# Reading an antibody interface with TnpV, one side chain at a time

The target is TnpV, a protein from Eubacteriales bacteria, and the sequence here may cover just one domain of it.

Target sequence: MGNPEENRNRTGKGTGEIPDLKLTARTDRFIGKYGRMREIYLREHEPVFYSRLVLDEKIYPYLIETEQKVQERMDHILPELMEEAGIQEGGKYSNSTDWIERMEKLRRAAEKQAVRELVYC

The site is mostly helical, mixing acidic and basic side chains with a few hydrophobic ones. The binder is an antibody Fv, made of heavy and light variable domains.

Starting design: VH: QVQLQQSGPRLVRPSQTLSLTCAISGDSVSTRGNAWSWIRQSPSRGLEWLGRTIYLTRWFNDYAVSVKSRITVNPDTSRNQFTLQLNSVTPEDTALYYCARSRGEDNEDYFDYWGQGTLVTVSS VL: QSALTQPASVSGSPGQSITISCTGTSSDVGNLNDVSWYQQHPDKAPKVLLYDVSKRPSGVSSRFSGSKSGNTASLTISGLQAEDQADYHCSSEAYFLTLVFGGGTKLTVL

Folding the sequences together gives this model.
Amino acid sequence: MGNPEENRNRTGKGTGEIPDLKLTARTDRFIGKYGRMREIYLREHEPVFYSRLVLDEKIYPYLIETEQKVQERMDHILPELMEEAGIQEGGKYSNSTDWIERMEKLRRAAEKQAVRELVYC
Amino acid sequence: QVQLQQSGPRLVRPSQTLSLTCAISGDSVSTRGNAWSWIRQSPSRGLEWLGRTIYLTRWFNDYAVSVKSRITVNPDTSRNQFTLQLNSVTPEDTALYYCARSRGEDNEDYFDYWGQGTLVTVSS
Amino acid sequence: QSALTQPASVSGSPGQSITISCTGTSSDVGNLNDVSWYQQHPDKAPKVLLYDVSKRPSGVSSRFSGSKSGNTASLTISGLQAEDQADYHCSSEAYFLTLVFGGGTKLTVL
Repeated sequence: MGNPEENRNRTGKGTGEIPDLKLTARTDRFIGKYGRMREIYLREHEPVFYSRLVLDEKIYPYLIETEQKVQERMDHILPELMEEAGIQEGGKYSNSTDWIERMEKLRRAAEKQAVRELVYC
Repeated sequence: QVQLQQSGPRLVRPSQTLSLTCAISGDSVSTRGNAWSWIRQSPSRGLEWLGRTIYLTRWFNDYAVSVKSRITVNPDTSRNQFTLQLNSVTPEDTALYYCARSRGEDNEDYFDYWGQGTLVTVSS
Repeated sequence: QSALTQPASVSGSPGQSITISCTGTSSDVGNLNDVSWYQQHPDKAPKVLLYDVSKRPSGVSSRFSGSKSGNTASLTISGLQAEDQADYHCSSEAYFLTLVFGGGTKLTVL
């Protein structure tokens, strides 16, 4: 049942799901981008496991947990990549085209690593 | 300076497993962040990326959806090579097979080194 | 039925500029964020011309340029030469950390 249209809705760019900004850190209340990616993966590659989670009414807590783990993992990976690349957190260079482009590449690299570890496994 | 040298049988019968090897010189298969891919080419389908192996914190594999149920790409650190195994082949798997490396800040910028190609025919 | 569509063939005369398109046809390839272009002469492996839409590796002529608009990436070859007669392939990232190639374009220099 991994319908791309359904997945598009679940990945919810611009959704009404807003984290509670009064709290620190991440929110556990959202499935999010990576939780939706995990659901697509499970439907296609682990359909028996997916069906069991759905039948046991555990699918949403599972996907929420996945989102949280990916976000936490990315938060640990990105600083390591920045240090290896010699890039300092924002400062007097943060508006340069070169700095912005390099930071986006590092964010993509951190994302790919976390997704390989936690989503497409 | 990096060179990829391919080897393997050129004729495979339907339902058997196609196995190819890509030997690497001038680099290590286990260099963190380098990706090692298999790509094939046929007149009817053009270039088709099949899958890769990559070492990060551990070995990971990414496979094209079309072949994911039949493909395995394995590194061999002791011989500095990587292999393709494609199970249950049919004549539609007849193609020119390449191995290739990609390298970049996100480890997937472009394929900068290619093997020489191995034409594999699947027929009775 | 690749997720990337290229014209099967294009032709041009020496000195002209030509453009080869690469169009994403499904959501699998997203916004074409990491498009690469490869040149392939007969009986040879592909050779990269451009990556990340428009960046040239060292040693690639500035006659090769790339751009993107919407879901279409373009390779432009200016000052066409006989040696440019070859097949040209685009590639892009796709879902699940995979990669797809376009169907390829045969360029004939008349």

All structures and outcomes here are computed predictions, not laboratory measurements. Numbering runs sequentially along each chain, and binder residues are always marked heavy or light. Each round changes the baseline, meaning the best design so far, and is compared with it.

## The CDR-H2 and CDR-L3 loops and their neighbors

Round 1 is heavy Ile54Leu/light Glu93Phe. Heavy Ile54, in CDR-H2, only grazes target Arg116, while light Glu93, in CDR-L3, forms a salt bridge with target Lys112. How does predicted binding shift, if at all?

Result: It shifts downward, and the baseline stays. The variant has no reliable pose to inspect. Phenylalanine cannot form a salt bridge, which is a plausible cost, though either change could contribute.

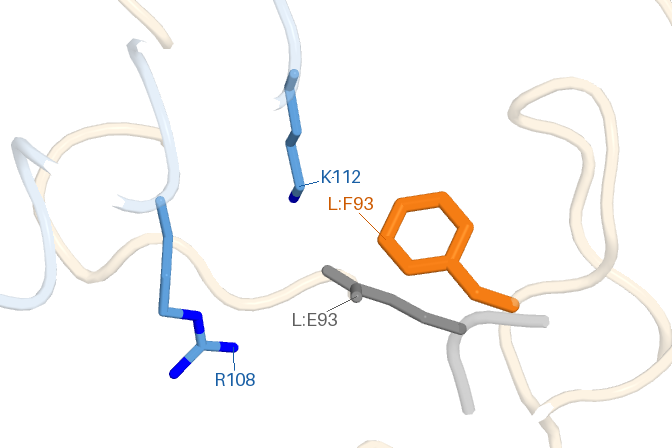
Light Glu93Phe beside target Arg108 and Lys112, with the old side chain gray, the new one orange and target residues blue. The close-ups each come from a single predicted structure, whose polar contacts are dashed; only those that persist from model to model count as bonds in the text.

Round 2 is heavy Arg32Lys/light Phe96Met. Heavy Arg32, in CDR-H1, brushes target Glu84 and Gln113, and light Phe96 rests against target Ile40, Glu44 and Tyr120. Does the pair enhance modelled binding?

Result: No, it is about the same, so neither change is kept. Heavy Lys32 bridges to target Glu84, and light Met96 meets target Tyr41 and Tyr120, with a backbone hydrogen bond to the latter. Light Asp52 pairs with target Lys105, but heavy Leu56 leaves target Gln113. Gains and losses may cancel.

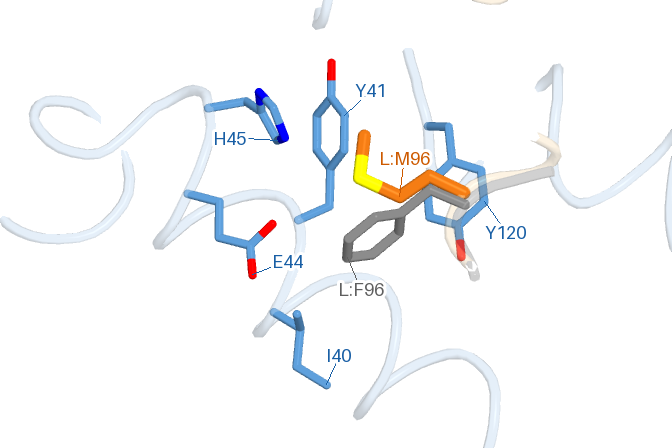
Light Phe96Met among target Ile40, Tyr41, Glu44, His45 and Tyr120.

Round 3 is heavy Arg58Lys/light Asp52Gly. Heavy Arg58 skims target Glu117, and light Asp52, in CDR-L2, just reaches target Lys105. Could this boost predicted binding?

Result: No, it likely reduces binding, and the baseline stands. The complex cannot be modelled with confidence, and such faint original contacts do not explain the loss.

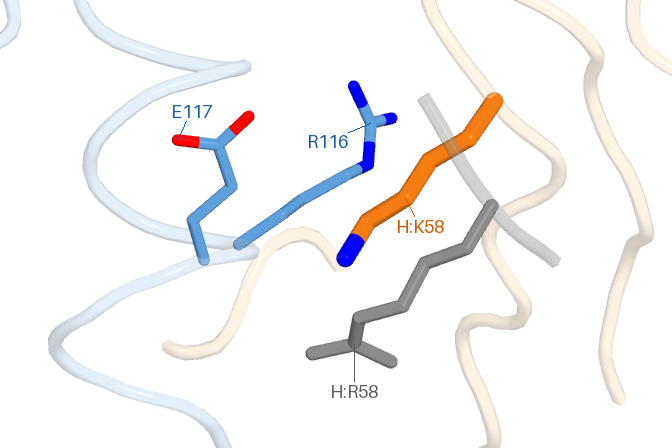
Heavy Arg58Lys near target Arg116 and Glu117.

Round 4 is heavy Thr57Ser/light Leu97Val. Heavy Thr57 hydrogen-bonds to target Glu117, and light Leu97 lies against target Lys112, Arg116 and Tyr120. Would you keep this variant or drop it?

Result: Drop it; predicted binding suffers, and no trustworthy pose emerges. Serine retains a hydroxyl, whereas valine shortens a well-surrounded side chain. Lost packing is therefore a reasonable guess, but the two changes are not separated.

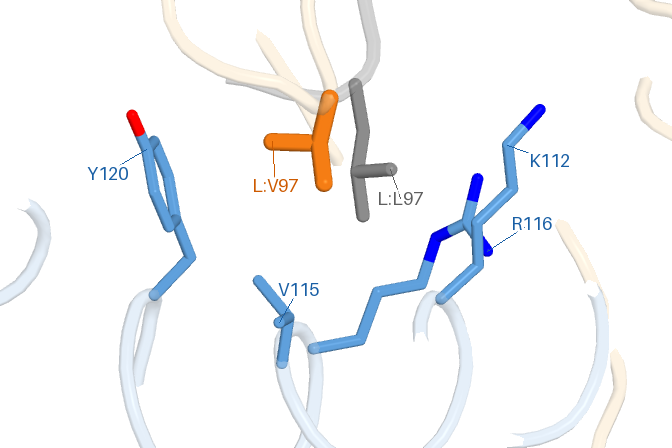
Light Leu97Val with target Lys112, Val115, Arg116 and Tyr120.

Round 5 is heavy Arg52Gln/light Phe96Trp. Heavy Arg52 holds its positive charge near target Arg116, and light Phe96 touches target Ile40, Glu44 and Tyr120. What happens to computed binding?

Result: It stays roughly as is, and the baseline is retained. Heavy Gln52 hardly contacts target Arg116, and light Trp96 adds target Tyr41 to its neighbors. Removing a like charge and enlarging a ring apparently bring no net benefit together.

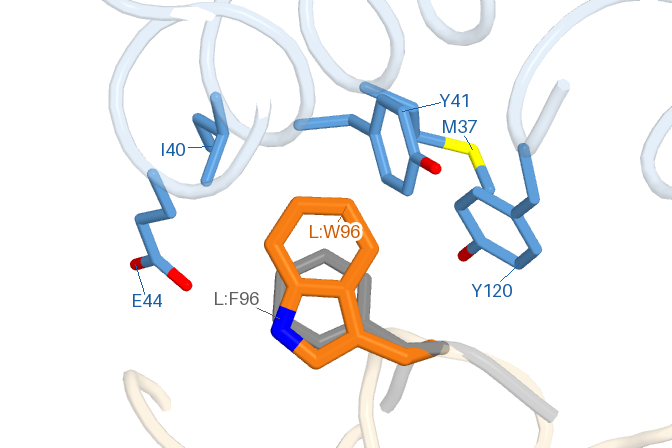
Light Phe96Trp among target Met37, Ile40, Tyr41, Glu44 and Tyr120.

Round 6 is heavy Phe60Glu/light Glu93Gln. Heavy Phe60, in CDR-H2, lays its ring against target Arg116 and Glu117, and light Glu93 pairs with target Lys112. Is predicted binding gained or reduced?

Result: Reduced, by a large margin, and the pair is discarded. The variant's placement is uncertain, but giving up both an aromatic contact and a charge pair probably accounts for the fall.

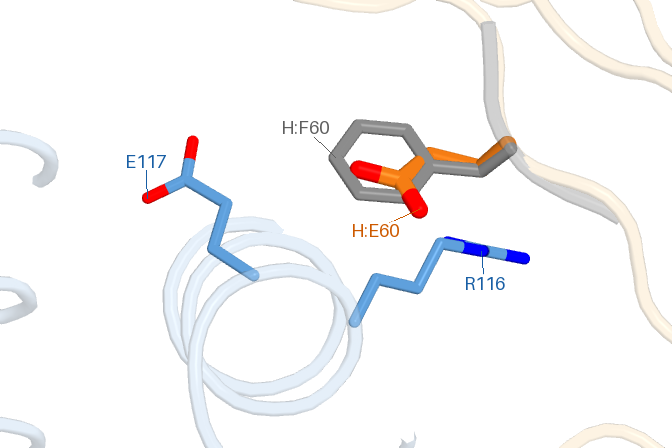
Heavy Phe60Glu near target Arg116 and Glu117, with the variant laid onto the earlier design's pose.

## CDR-L3 and the helix around target Tyr41

Round 7 is light Phe96Met alone, replacing the ring that sits against target Ile40, Glu44 and Tyr120. Which way, if any, does modelled binding shift?

Result: It doesn't shift appreciably, so the baseline holds. Light Met96 settles against target Tyr41, His45 and Tyr120. With tryptophan also tolerated, this patch seems to accept large hydrophobic side chains of several shapes.

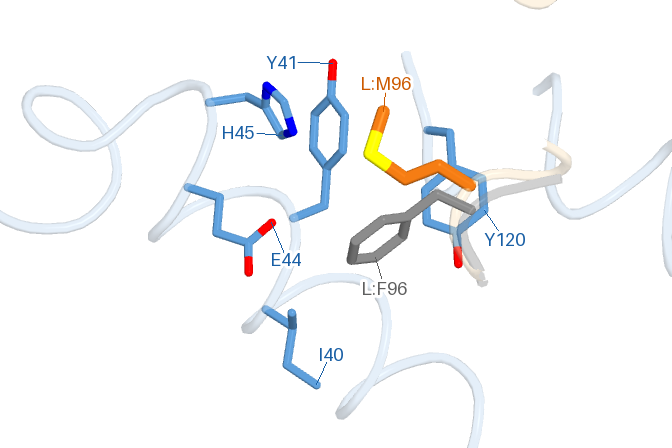
Light Phe96Met beside target Ile40, Tyr41, Glu44, His45 and Tyr120.

Round 8 is light Tyr95Arg, one position earlier in the loop, where the tyrosine makes no lasting contact with the target. Does it enhance predicted binding?

Result: Yes, greatly, and this becomes the baseline. Light Arg95 forms a salt bridge with target Glu44. Elsewhere, heavy Asn107 meets target Lys112 and light Asp52 pairs with target Lys105. The likely reason is that a long, positive side chain gives an idle position an acidic partner.

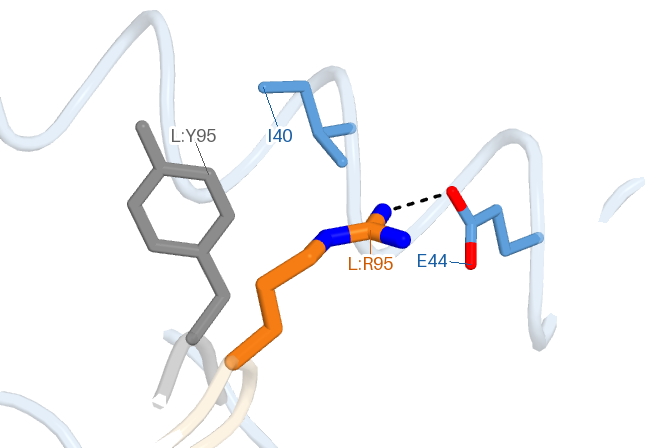
Light Tyr95Arg with target Ile40 and Glu44.

## Along the helix bearing target Lys112 and Arg116

Round 9 is heavy Phe60Trp, enlarging the ring that covers target Arg116 and Glu117. Could it boost computed binding?

Result: No, it likely reduces binding sharply, and the change is dropped. Heavy Trp60 keeps both neighbors and adds target Gln113, while heavy Arg32 reaches target Glu84. However, the hydrogen bond from heavy Thr57 moves from target Glu117 to Gln113, and heavy Asn107 leaves target Lys112. The bulkier ring may push the surrounding interface out of register.

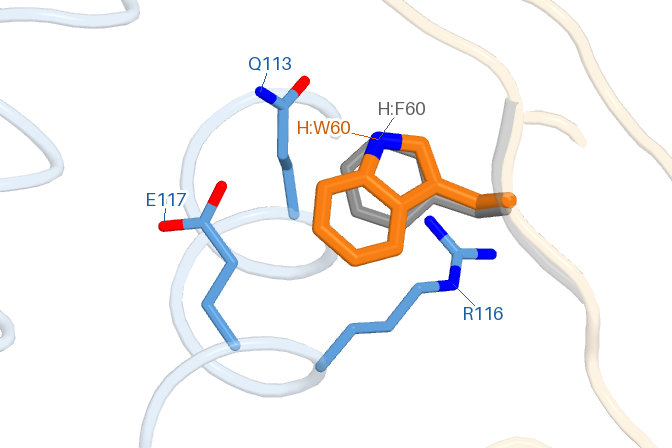
Heavy Phe60Trp with target Gln113, Arg116 and Glu117, with the old binder laid onto the new pose.

Round 10 is heavy Phe60Glu/heavy Asp106Tyr. Heavy Phe60 lies on target Arg116 and Glu117, and heavy Asp106, in CDR-H3, leans on target Lys105. Is modelled binding gained or reduced?

Result: Reduced, so the baseline stays. Heavy Glu60 still touches target Arg116 but puts a negative charge beside target Glu117. Heavy Tyr106 contacts target Leu106, and heavy Asn107 loses target Lys112. Repulsion between the glutamates is a plausible cause, though removing the aspartate may also matter.

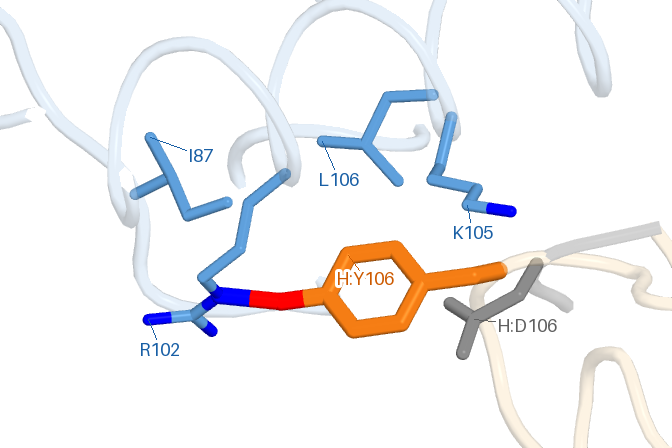
Heavy Asp106Tyr among target Ile87, Arg102, Lys105 and Leu106.

Round 11 is light Glu93Ser, at the CDR-L3 position that bridges to target Lys112. Briefly, what does it do to predicted binding?

Result: It erodes binding and is not kept. Light Ser93 finds no steady partner. Target Lys112 also loses its contact with light Leu97, although it gains a backbone hydrogen bond with heavy Asp106. This single change suggests that the glutamate's charge and reach help hold the lysine in place.

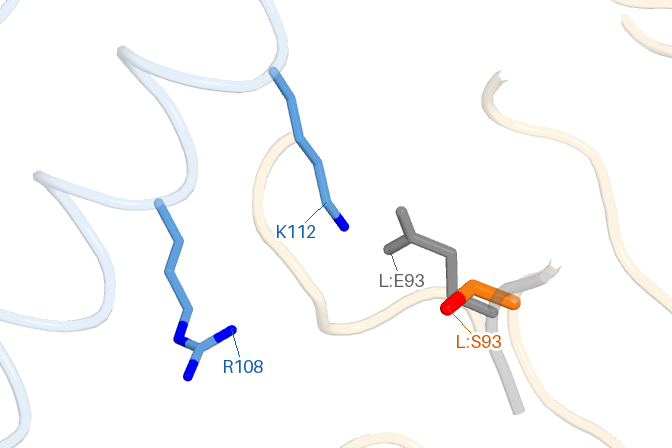
Light Glu93Ser beside target Arg108 and Lys112.

## CDR-H3 and the surrounding loops

Round 12 is heavy Gly104Glu/light Phe96Met. Heavy Gly104, in CDR-H3, grazes target Ala109, and light Phe96 now contacts target Ile40, Tyr41, Glu44, His45 and Tyr120. Is computed binding gained or reduced?

Result: Gained, and both changes join the baseline. Heavy Glu104 forms a salt bridge with target Arg116. Light Met96 keeps the ring's neighbors except target Glu44, and heavy Asn107 slips off target Lys112. Since the methionine alone is neutral on an earlier baseline, the new charge pair is the likelier cause, though it is not tested separately.

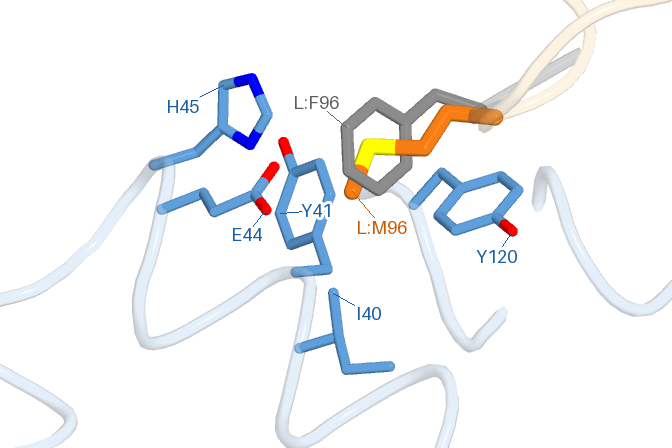
Light Phe96Met with target Ile40, Tyr41, Glu44, His45 and Tyr120.

Round 13 is heavy Leu56Ile/heavy Asn107His. Heavy Leu56, in CDR-H2, rests on target Gln113, and heavy Asn107, in CDR-H3, now only brushes target Lys105. How does predicted binding shift, if at all?

Result: It shifts downward, leaving the baseline in place. Heavy Ile56 still meets target Gln113, and heavy His107 lies against target Arg102 and hydrogen-bonds to it. These contacts do not explain the decline.

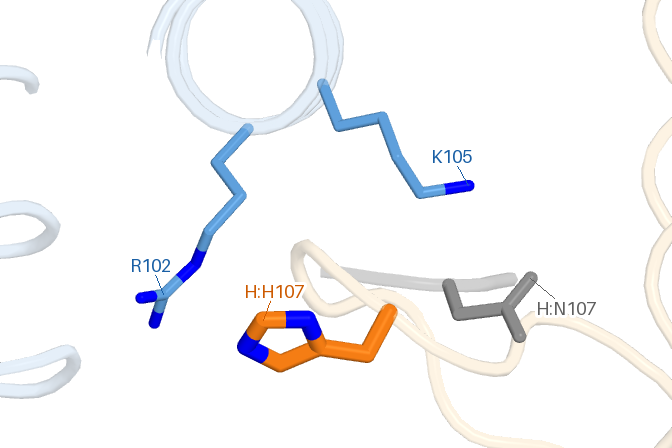
Heavy Asn107His near target Arg102 and Lys105, with the old binder laid onto the new pose.

Round 14 is heavy Phe60Tyr/light Arg95Ser. Heavy Phe60 covers target Arg116 and Glu117, and light Arg95 pairs with target Glu44. Does this variant enhance modelled binding?

Result: No, it reduces binding substantially and is set aside. Heavy Tyr60 keeps the same neighbors and heavy Glu104 gains contact with target Lys112, but light Ser95 has no stable partner. Light Met96 loses target Tyr41 and His45, and heavy Arg32 loses a hydrogen bond to target Gln113. Given round 8, the missing salt bridge probably matters, and the tyrosine may add to the cost.

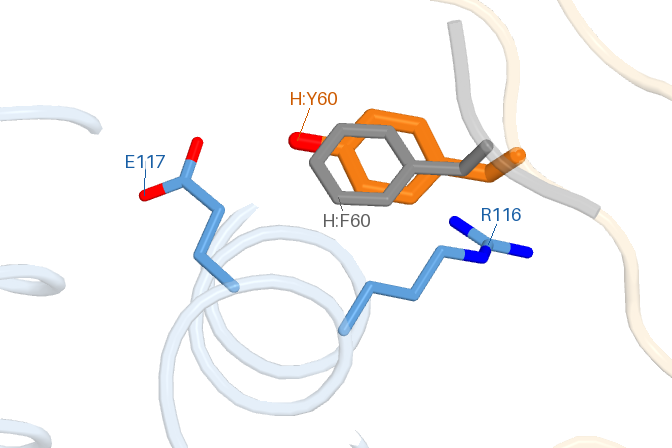
Heavy Phe60Tyr beside target Arg116 and Glu117.

Round 15 is heavy Arg32Ile/heavy Phe60Tyr. In this baseline, heavy Arg32 bridges to target Glu84 and hydrogen-bonds to target Gln113, while heavy Phe60 remains on target Arg116 and Glu117. Could the pair boost predicted binding?

Result: No, it likely causes a large drop, and the baseline stands. Heavy Ile32 touches target Glu84 without pairing charges. Heavy Tyr60 hydrogen-bonds to target Gln113 and Glu117, and heavy Arg58 bridges to the latter. Heavy Thr57 switches to target Gln113, and light Asp52 loses its bridge to target Lys105. The new bonds apparently cannot repay the lost ones, but neither change can be blamed alone.

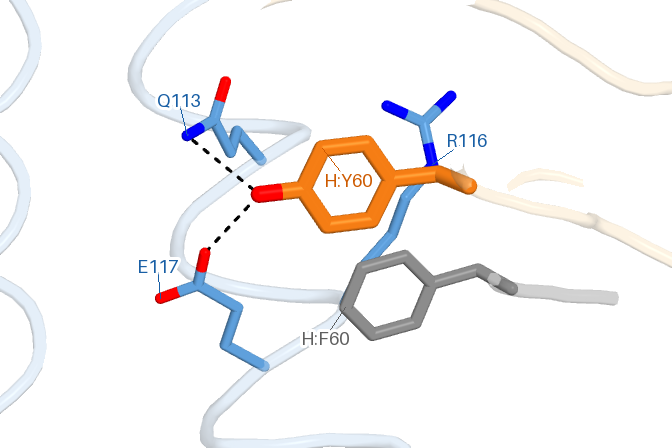
Heavy Phe60Tyr with target Gln113, Arg116 and Glu117.

Round 16 is heavy Thr57Ser/heavy Glu105Arg. Heavy Thr57 hydrogen-bonds to target Glu117, and heavy Glu105, in CDR-H3, sits near the similarly charged target Glu84. Would you keep it or drop it?

Result: Keep it; predicted binding improves, and both changes enter the baseline. Heavy Ser57 preserves the hydrogen bond, while heavy Arg105 only skims target Glu84, Lys105, Leu106 and Ala109. Heavy Asp106 gains a salt bridge to target Arg102 and contact with target Leu106, and heavy Leu56 reaches target Arg116. Relief of charge repulsion may let the loop settle, though the serine could contribute too.

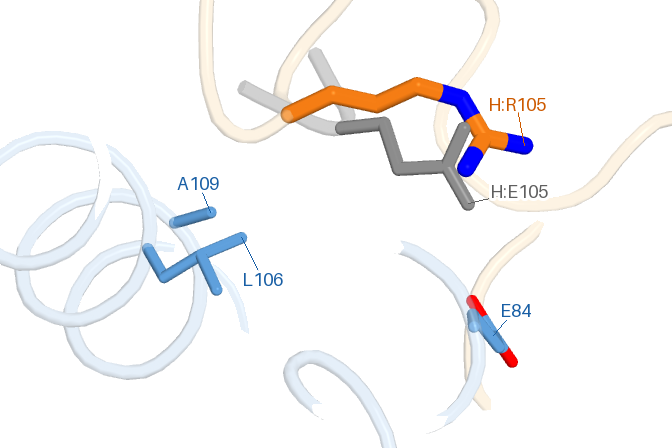
Heavy Glu105Arg near target Glu84, Leu106 and Ala109.

Round 17 is heavy Phe60Trp on this updated baseline, where the phenylalanine still lies against target Arg116 and Glu117. In short, how does computed binding respond?

Result: It erodes, and phenylalanine stays. Heavy Trp60 touches the same target residues, so the contacts offer no explanation. As in round 9, the larger ring may fit less comfortably.

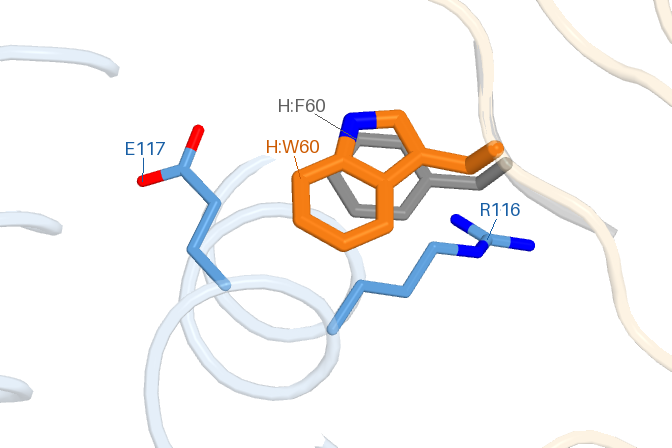
Heavy Phe60Trp beside target Arg116 and Glu117.

## The whole interface

The best design comes from round 16 and is predicted to bind far better than the start, with a confidently modelled interface. It carries heavy Thr57Ser/Gly104Glu/Glu105Arg and light Tyr95Arg/Phe96Met.

Final design: VH: QVQLQQSGPRLVRPSQTLSLTCAISGDSVSTRGNAWSWIRQSPSRGLEWLGRTIYLSRWFNDYAVSVKSRITVNPDTSRNQFTLQLNSVTPEDTALYYCARSRERDNEDYFDYWGQGTLVTVSS VL: QSALTQPASVSGSPGQSITISCTGTSSDVGNLNDVSWYQQHPDKAPKVLLYDVSKRPSGVSSRFSGSKSGNTASLTISGLQAEDQADYHCSSEARMLTLVFGGGTKLTVL

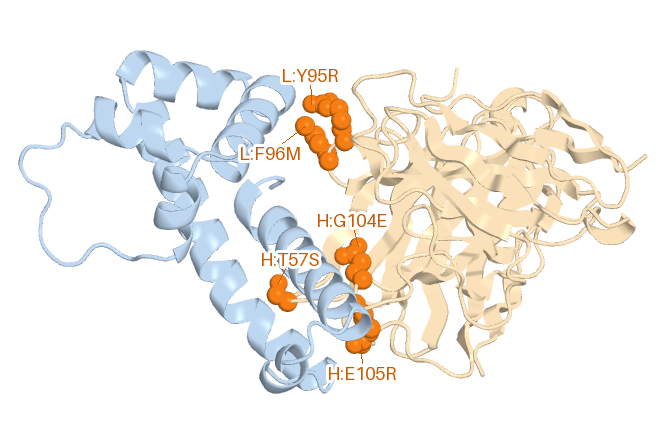
The whole final complex, with the target pale blue, the binder pale orange and side chains that differ from the start as orange spheres.

For this target, the predictions favor charges matched patch by patch. Its basic stretch takes acidic partners: light Glu93 for target Arg108 and Lys112, heavy Glu104 and heavy Asp62 for target Arg116, heavy Asp106 for target Arg102, and heavy Asp109 and light Asp52 for target Lys105. Its acidic residues take basic ones: light Arg95 for target Glu44, heavy Arg32 for target Glu84 and light Lys55 for target Glu101. Light Arg95 and light Glu93 have the firmest support, because single changes isolate them.

Among those charges, the predictions favor phenylalanine at heavy 60 and, less certainly, leucine at light 97. There seems to be more freedom at heavy 57, where either serine or threonine reaches target Glu117, and at light 96, where several large hydrophobic side chains serve.

They argue against stripping the charge from light 93 or light 95, and more tentatively against placing an acid beside target Glu84 or Glu117. They also discourage replacing heavy Phe60: every variant carrying tryptophan, tyrosine or glutamate there is predicted to bind worse, even when it makes new contacts.